# Fitting an antibody to a YwqK family antitoxin

The surface this antibody covers is a run of beta strands and their connecting loops, where aromatic side chains lie among arginines, lysines and a few acids. It belongs to a bacterial YwqK family antitoxin, and the sequence shown may be just one domain of that protein.

Target: MNEELVVDGERVDRYANGTVKAVGHVRDGQLDGAWRWYRIDGSLMRTGQFDLGVQVGQWQTFDRTGRLVKTTTFKPRPVA

The binder is an antibody Fv, made of heavy and light variable domains.

Starting design: VH: EVQLVESGGSVVQPGRALRLSCAASGITLSDYFMYWVRQAPGKGLEWLGVIWKGSSETYYADSVKGRFTISRDNSKNTLYLQMNSLRIEDTAVYYCAKAEDSPSPGGYIMDVWGQGTTVTVSS VL: QSVLTQPRSVSGSPGQSVTISCTGTSSDVFGLAFISWYQQHPGKAPKFMIYDVSKRASGVPDRFSGSKSGNTASLIISGLQAEDEADYYCSSPGDDESTVFGGGTQLTVL

Here is the predicted structure of the unmutated complex.
């Protein structure tokens, strides 16, 4: 295996200063379920969710003052 | 038809300031995330920063943070890049770009680009 | 900061297929879900081609396609034509609302 694999389970990514950058779950090597992203100053940047690597449902982006500035809605994961 | 036209590029000495403009037609700039991207001669694309729709919040690449400022004049439908303390390594073609008006988060997609304006910093 | 690595150059003959790679790190899992691709002919502005790994921009021929496996995104150009000779850049979201470009790949059609 010459590719790096993503580890399943709960995942917390951090900036170099130790503050949380992103938090959510990984399943079958893919982003899955609810995810949150933060700026380096600790403010909430984005919320959303994945269905095994595919963006689904409502995604919300906030400015540094906590104001909602963008809502994006994705279709459910397509069935083959 | 959406068009973006950059202007203001010139030859300047190190340490000087310069303001670039990006005039938009076919859209209202404040409805979109707007970007500046540069390309040094023979090099790749370098993202410089973004101004958000609505809130006008700005974010910058580390290479220009503190020296460059992005702003927008809604009455002129024009985006600006104020470049202070210019260095020889700032020599590049400077592009403005519009985020794709899609459901994608974060405005990271640049679907319409201007033609670029050239800044040369030399002593 | 996230880094996207592309080969410096690739080449192919008319009618063949070529693949241009774009490799991130495991710490770039979010960014790798949103890889986009841009084409740039000499002296021209970049042109938006592919977004969200595999979705074509309006007007892009279906001989351009995208995929991802692990930490590597790929732009695949089938039925290579002379006008495909250009530089190609991958891009993804970076940290703190930034955007990252790969170093670019020069495609030569021989």
């Amino acid at each position: 295996m010459n590719e790096e694999l993503v580890v399943d389970g709960e995942r917390v990514d951090r900036y170099a200063n130790g503050t949380v950058k992103a938090v959510g779950h990984v399943r079958d090597g893919q982003l899955d379920g609810a995810w949150r992203w933060y700026r380096i100053d600790g403010s909430l940047m984005r919320t959303g969710q994945f269905d095994l690597g595919v963006q689904v449902g409502q995604w919300q982006t906030f400015d540094r003052t906590g104001r909602l500035v963008k809502t994006t809605t994705f279709k459910p994961r397509p069935v083959a | 038809e959406v068009q973006l036209v950059e202007s203001g590029g010139s030859v300047v000495q190190p340490g000087r300031a310069l303001r670039l403009s990006c005039a938009a037609s076919g859209i209202t700039l404040s409805d979109y995330f707007m970007y500046w991207v540069r390309q040094a001669p023979g090099k790749g694309l370098e993202w410089l920063g973004v101004i958000w729709k609505g809130s006008s919040e700005t974010y910058y690449a580390d290479s220009v943070k503190g020296r460059f400022t992005i702003s927008r004049d809604n009455s002129k439908n024009t985006l600006y890049l104020q470049m202070n303390s210019l260095r020889i390594e700032d020599t590049a073609v400077y592009y403005c770009a519009k985020a794709e008006d899609s459901p994608s988060p974060g405005g990271y997609i640049m679907d319409v680009w201007g033609q670029g304006t050239t800044v040369t910093v030399s002593s | 900061q996230s880094v996207l690595t592309q080969p410096r150059s690739v080449s192919g003959s008319p009618g063949q297929s070529v693949t241009i790679s774009c490799t991130g790190t495991s710490s770039d899992v979010f960014g790798l879900a949103f890889i986009s691709w841009y084409q740039q002919h000499p002296g021209k502005a970049p042109k938006f081609m592919i977004y969200d790994v595999s979705k074509r921009a309006s007007g892009v021929p279906d001989r351009f396609s995208g995929s991802k496996s692990g930490n590597t995104a790929s732009l695949i150009i089938s039925g290579l034509q002379a006008e495909d000779e250009a530089d190609y850049y991958c891009s993804s979201p970076g940290d703190d609302e930034s955007t990252v470009f790969g170093g670019g790949t020069q495609l030569t059609v021989l």

All structures and binding effects here come from computation rather than measurement. Residues are numbered sequentially along each chain, not by an antibody scheme. Each step mutates the current lead, the best design so far.

Step 1. Q: Do heavy S55G and light E97K weaken the interaction with the target? A: Yes, they are predicted to weaken it. They remove a hydroxyl from CDR-H2 and reverse a charge in CDR-L3. Neither design can be placed reliably on the target, so contacts offer no explanation. The starting design remains the current lead.

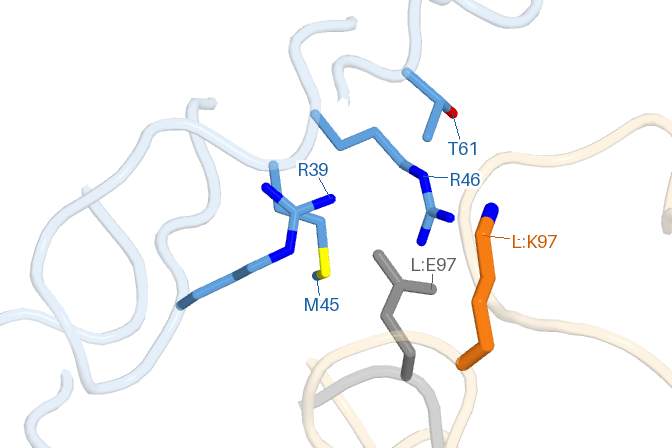
Light E97K near target R39, M45 and R46, with the old side chain gray, the new one orange and target residues blue. The close-ups each come from a single predicted structure, whose polar contacts are dashed; the discussion ignores those that don't recur across predictions.

Step 2. Q: Might the heavy W52F variant be expected to bind more poorly? A: No; it is expected to bind better. The antibody now adopts a well-defined pose, with this CDR-H2 phenylalanine resting against target D63 and V69. The smaller ring may fit where tryptophan is too bulky. The mutation is kept.

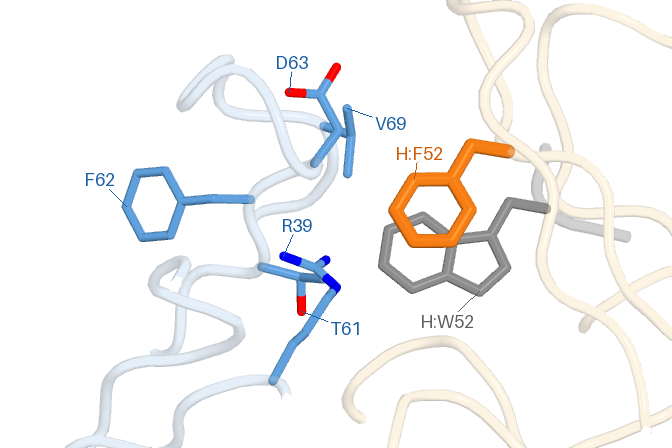
Heavy W52F with target T61, F62, D63 and V69.

Step 3. Q: Does heavy E57R reduce the binder's affinity? A: Yes, predicted affinity falls sharply. In CDR-H2, heavy E57 lies close to the like-charged target D63, but it forms a salt bridge with target R64 and hydrogen bonds to that residue's backbone. Arginine probably turns this attraction into repulsion. The variant has no dependable pose and is dropped.

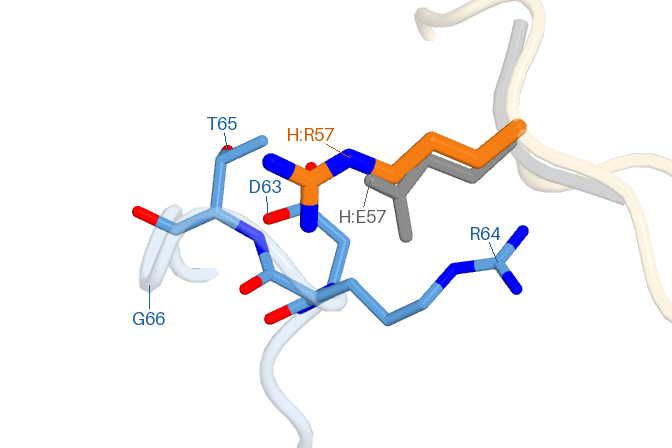
Heavy E57R laid onto the earlier design's pose, beside target D63, R64 and T65.

Step 4. Q: Will heavy K53I let the binder engage the target more strongly? A: Yes, more strongly, by prediction. The CDR-H2 lysine lies against target K70 and hydrogen bonds to the backbone of target V69. Isoleucine keeps only the packing, and a backbone hydrogen bond from heavy S104 to target K70 also goes. Removing a positive charge beside another plausibly outweighs these losses. This becomes the current lead.

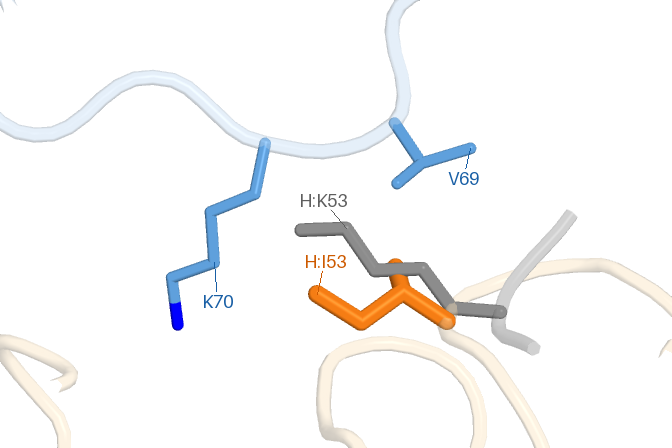
Heavy K53I beside target V69 and K70.

Step 5. Q: Does the light S27N variant still hold onto the target as well as before? A: Yes, about as well in the model. The CDR-L1 serine makes no lasting contact, and asparagine only grazes target R11. Target R64 loses its salt bridge to heavy E57 and its hydrogen bond to the heavy T58 backbone, with no evident cost. The current lead stays.

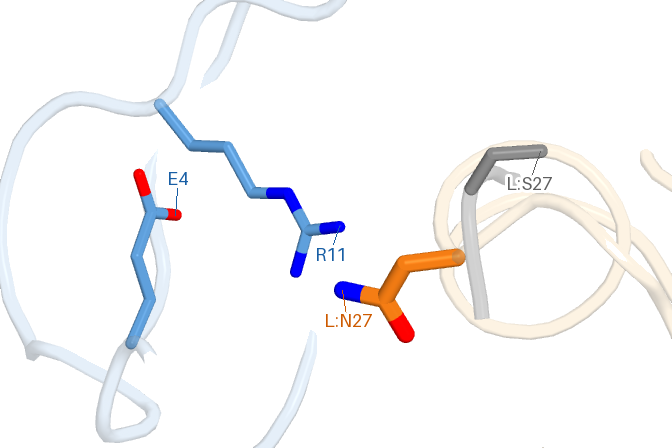
Light S27N near target E4 and R11.

Step 6. Q: Would ordering heavy G54Y give me a better binder than I have now? A: No, the prediction is a worse binder. This CDR-H2 glycine just brushes target R67. Tyrosine packs against target R67 and V69, and heavy S55 settles onto target D63. The added contact does not explain the decline, though the loop may need glycine's backbone freedom. Glycine stays.

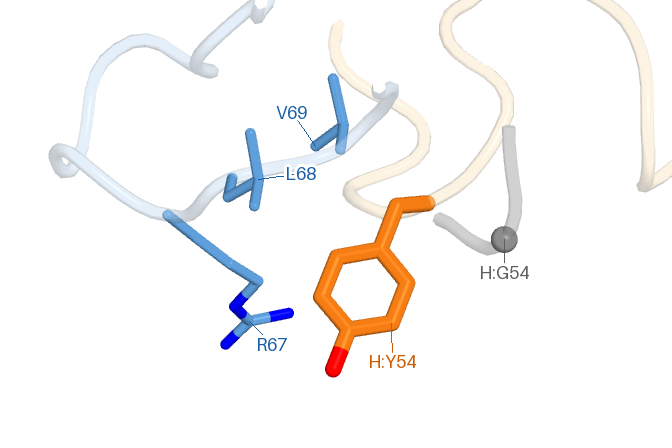
Heavy G54Y with target R67, L68 and V69.

Step 7. Q: Do heavy I53Y and light S27K weaken the interaction? A: Yes, the modelled interaction weakens. Tyrosine trades isoleucine's contact with target K70 for packing on target V69 and a hydrogen bond to its backbone. The new lysine skims the like-charged target R11, and the heavy T58 backbone loses its bond to target R64. Either mutation could be responsible, and neither is kept.

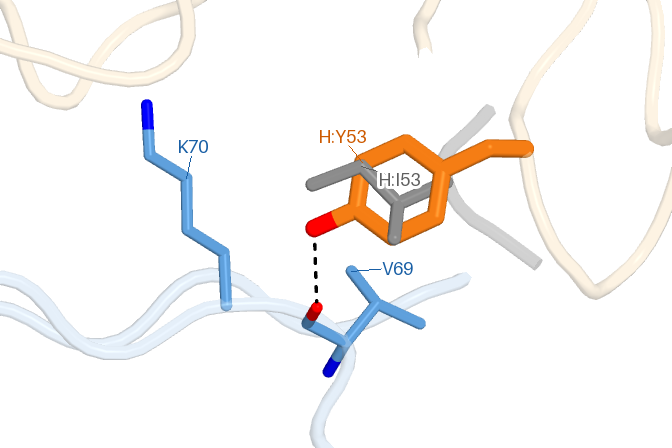
Heavy I53Y beside target V69 and K70.

Step 8. Q: Might a variant with heavy F52V and G54P plus light D52G and D96V be expected to bind more poorly? A: Yes, much poorer binding is expected. Heavy V52 no longer reaches target D63 or V69, although heavy P54 meets the latter. Light G52 gives up a faint CDR-L2 contact with target Q55. In CDR-L3, light V96 still touches target R39 but loses aspartate's hydrogen bonds to target Y15 and the I40 backbone. The missing ring and bonds are likely causes, and the whole set is discarded.

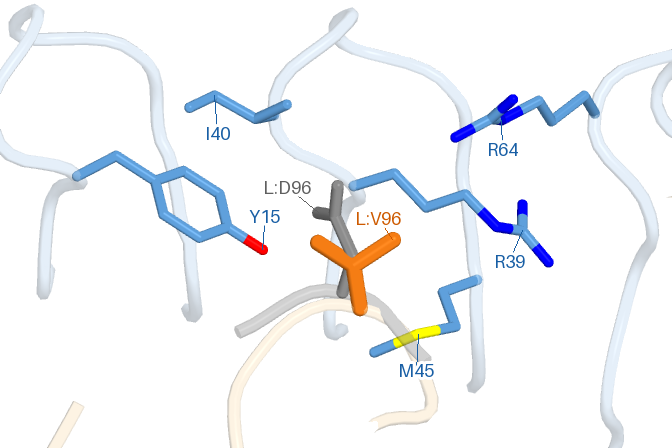
Light D96V among target Y15, R39 and I40.

Step 9. Q: Does heavy E57R reduce affinity now that heavy I53 is in place? A: Yes, computed affinity again drops steeply. The glutamate's salt bridge to target R64 is forfeited and no clear pose emerges. The repeat supports the idea that this spot disfavors positive charge, and glutamate stays.

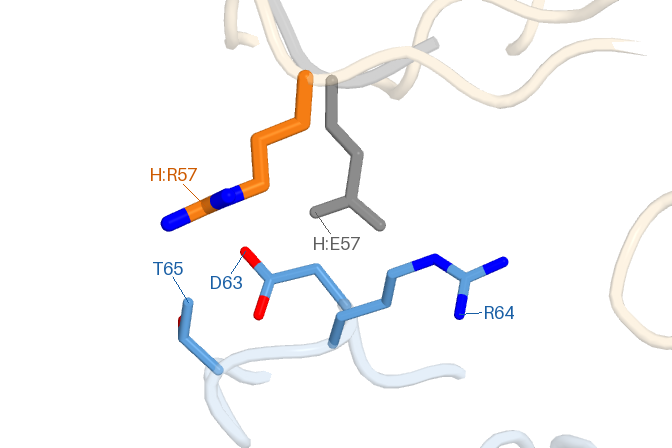
Heavy E57R with target D63, R64 and T65.

Step 10. Q: Will heavy P105L and G107F let the binder engage more strongly? A: No, less strongly in the model. In CDR-H3, proline sits against target W59, whereas leucine only glances off target K70, T72 and F74. Phenylalanine turns glycine's slight contact with target R46 into packing on M45 and R46. That gain may not repay the loss of proline's fit, though the effects cannot be separated. Both are dropped.

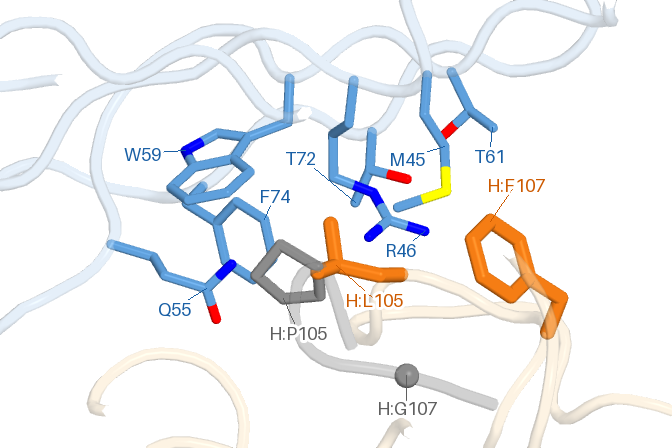
Heavy P105L and G107F with target M45, R46, W59, T72 and F74.

Step 11. Q: Does a variant with heavy I53Y, E100Q and G106Y plus light S26D hold on as well as before? A: No, it is predicted to hold on less well. Heavy Y53 keeps the packing on target K70, while heavy Q100 loses a marginal contact there. Heavy Y106 reaches target W37, where glycine only brushed target R46, and light position 26 stays out of contact. These contacts reveal no clear cause. The current lead is unchanged.

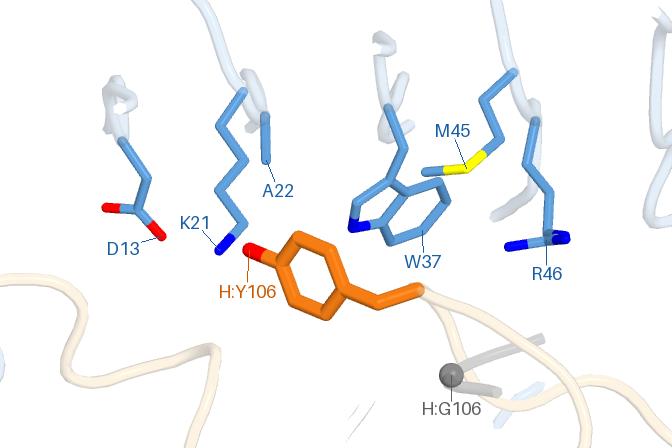
Heavy G106Y near target W37, M45 and R46.

Step 12. Q: Would ordering heavy Y59Q and P105D with light S26N and D95W give me a better binder? A: No, a far worse one is predicted. In the current lead, heavy Y59 hydrogen bonds to target R39 and R64, heavy P105 rests on target W59, and light D95 touches target Y15 and pairs with K21. Light S26 has no stable partner. Replacing these side chains together leaves the pose uncertain, so no single mutation can be blamed. None is kept.

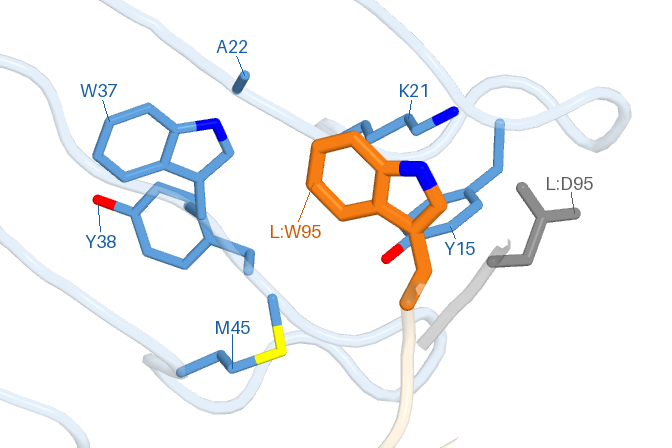
Light D95W near target Y15, K21 and W37.

Step 13. Q: Do heavy E57L and D101K with light F30Y and F34Y weaken the interaction? A: Yes, the predicted weakening is large. Leucine cannot form a salt bridge with target R64, and lysine replaces an acid near target K70. The CDR-L1 rings, which lie on target W37 (light F30) and target F50 and Q55 (light F34), each gain a hydroxyl. The charge changes are plausible culprits, but there is no reliable pose to inspect. The set is dropped.

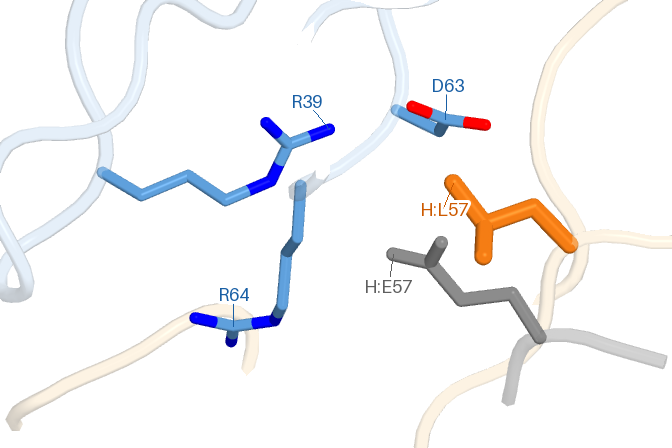
Heavy E57L with target R39, D63 and R64.

Step 14. Q: Might a variant with heavy I53E, E57D and Y108F plus light E97D be expected to bind more poorly? A: No; better binding is expected. Heavy E53 adds a salt bridge to target K70, and heavy F108 packs on that lysine, where tyrosine only grazed target R46. The shorter acids keep their salt bridges, heavy D57 with target R64 and light D97 with target R39. Heavy F33 gains contact with target V69 and the heavy G54 backbone bonds to target R67, while heavy Y59 loses its hydrogen bonds. Better charge matching may contribute, though no mutation is isolated. All four are carried forward.

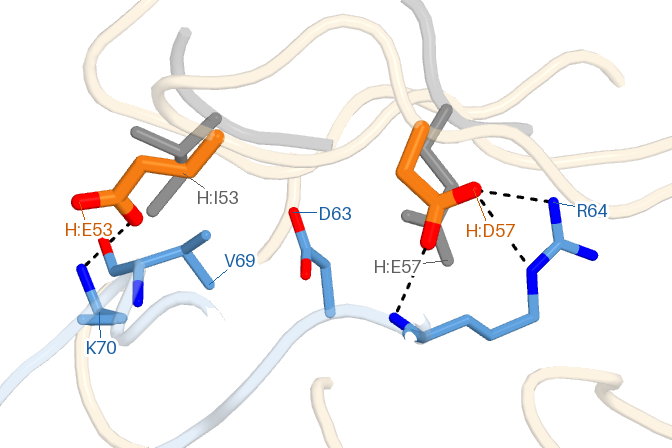
Heavy E57D and I53E with target D63, R64, V69 and K70.

Step 15. Q: Do heavy E100R and light S98A reduce affinity? A: No, they raise the predicted affinity. Neither position, in CDR-H3 and CDR-L3 respectively, makes steady contact before or after. Elsewhere, heavy S55 gains a hydrogen bond to target D63, heavy P105 meets target Q55, and heavy F108 meets target T61. The benefit may be indirect, through loop shape. Both mutations join the current lead.

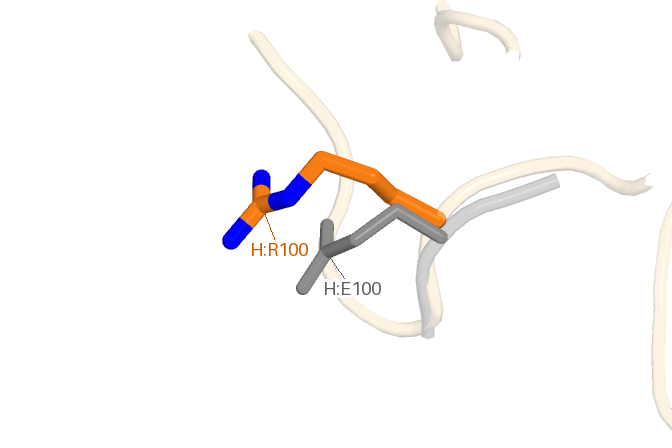
Heavy E100R, with no target residue close enough to draw.

Step 16. Q: Will heavy G106R let the binder engage more strongly? A: No, less strongly, as computed. Glycine lightly touches target W37, M45 and R46, while arginine skims target R46 and Q55. Heavy P105 loses its packing on target F50 and Q55, and heavy F108 leaves target T61. A bulky residue here may disturb its neighbors, which would also fit the tyrosine in step 11. Glycine is retained.

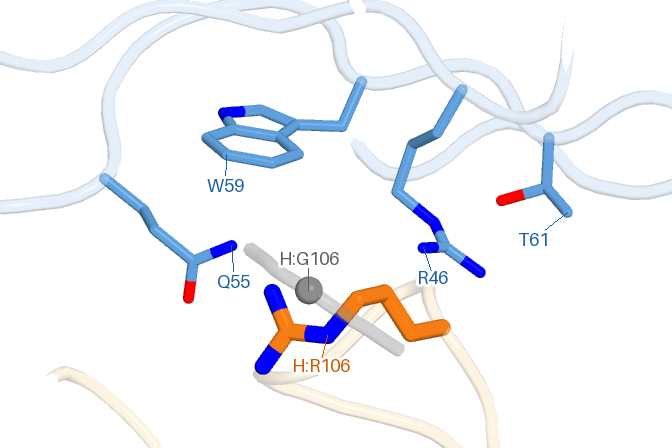
Heavy G106R near target R46, Q55, W59 and T61, with the old binder laid onto the new pose.

Step 17. Q: Does the heavy P103D variant still hold onto the target as well as before? A: No, its modelled hold is weaker. This CDR-H3 proline nestles against target R46, T72 and F74, with its backbone bonded to target Q55. Aspartate merely brushes target T72 and F74, and the pose shifts. Some contacts form, including light F30 on target R46 and W59, but others break, including heavy P105 on target W37. Proline's rigid, nonpolar ring probably helps seat the loop, and it stays.

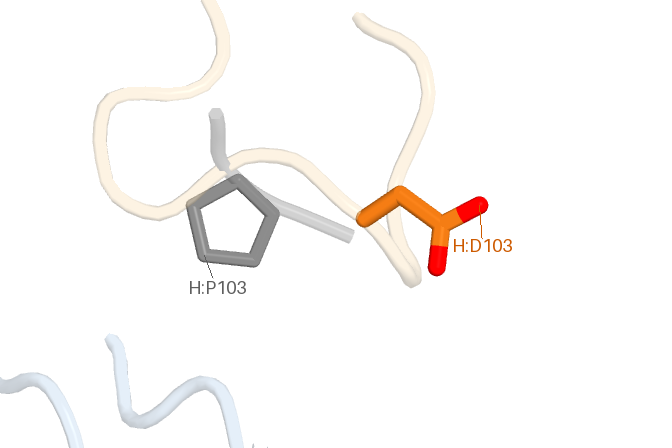
Heavy P103D, with the old binder laid onto the new pose and no target residue close enough to draw.

The best design is the one from step 15, which has a well-defined modelled interface and is predicted to bind far better than the start. It carries heavy W52F, K53E, E57D, E100R and Y108F, with light E97D and S98A.

Final design: VH: EVQLVESGGSVVQPGRALRLSCAASGITLSDYFMYWVRQAPGKGLEWLGVIFEGSSDTYYADSVKGRFTISRDNSKNTLYLQMNSLRIEDTAVYYCAKARDSPSPGGFIMDVWGQGTTVTVSS VL: QSVLTQPRSVSGSPGQSVTISCTGTSSDVFGLAFISWYQQHPGKAPKFMIYDVSKRASGVPDRFSGSKSGNTASLIISGLQAEDEADYYCSSPGDDDATVFGGGTQLTVL

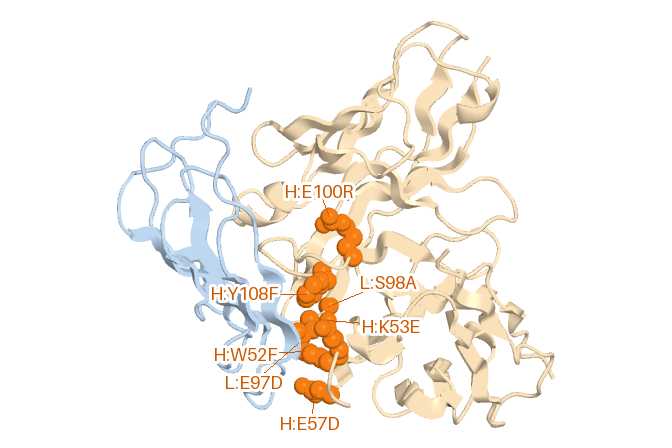
The final complex, with the target pale blue, the binder pale orange and side chains that differ from the start as orange spheres.

So what does this target want? The predictions favor acids facing its basic residues: heavy E53 and D101 at target K70, light D96 and D97 around target R39 and R64, and light D28 at target K21. They also favor an acid at heavy 57, although in the final model it bonds to the backbone of target R64 without the earlier salt bridge.

For packing, they favor phenylalanines at heavy 33, 52 and 108, over target T61, D63, V69 and K70, and at light 30, against target L31 and W35. Prolines at heavy 103 and 105 cover the aromatic patch of target W37, F50, W59 and F74.

The predictions argue against positive charge at heavy 53 or 57, bulky replacements for the glycines at heavy 54 and 106, and aspartate at heavy 103. Replacing heavy P105 or the CDR-L3 acids with unlike side chains also looks unfavorable, though that evidence comes only from combined mutations.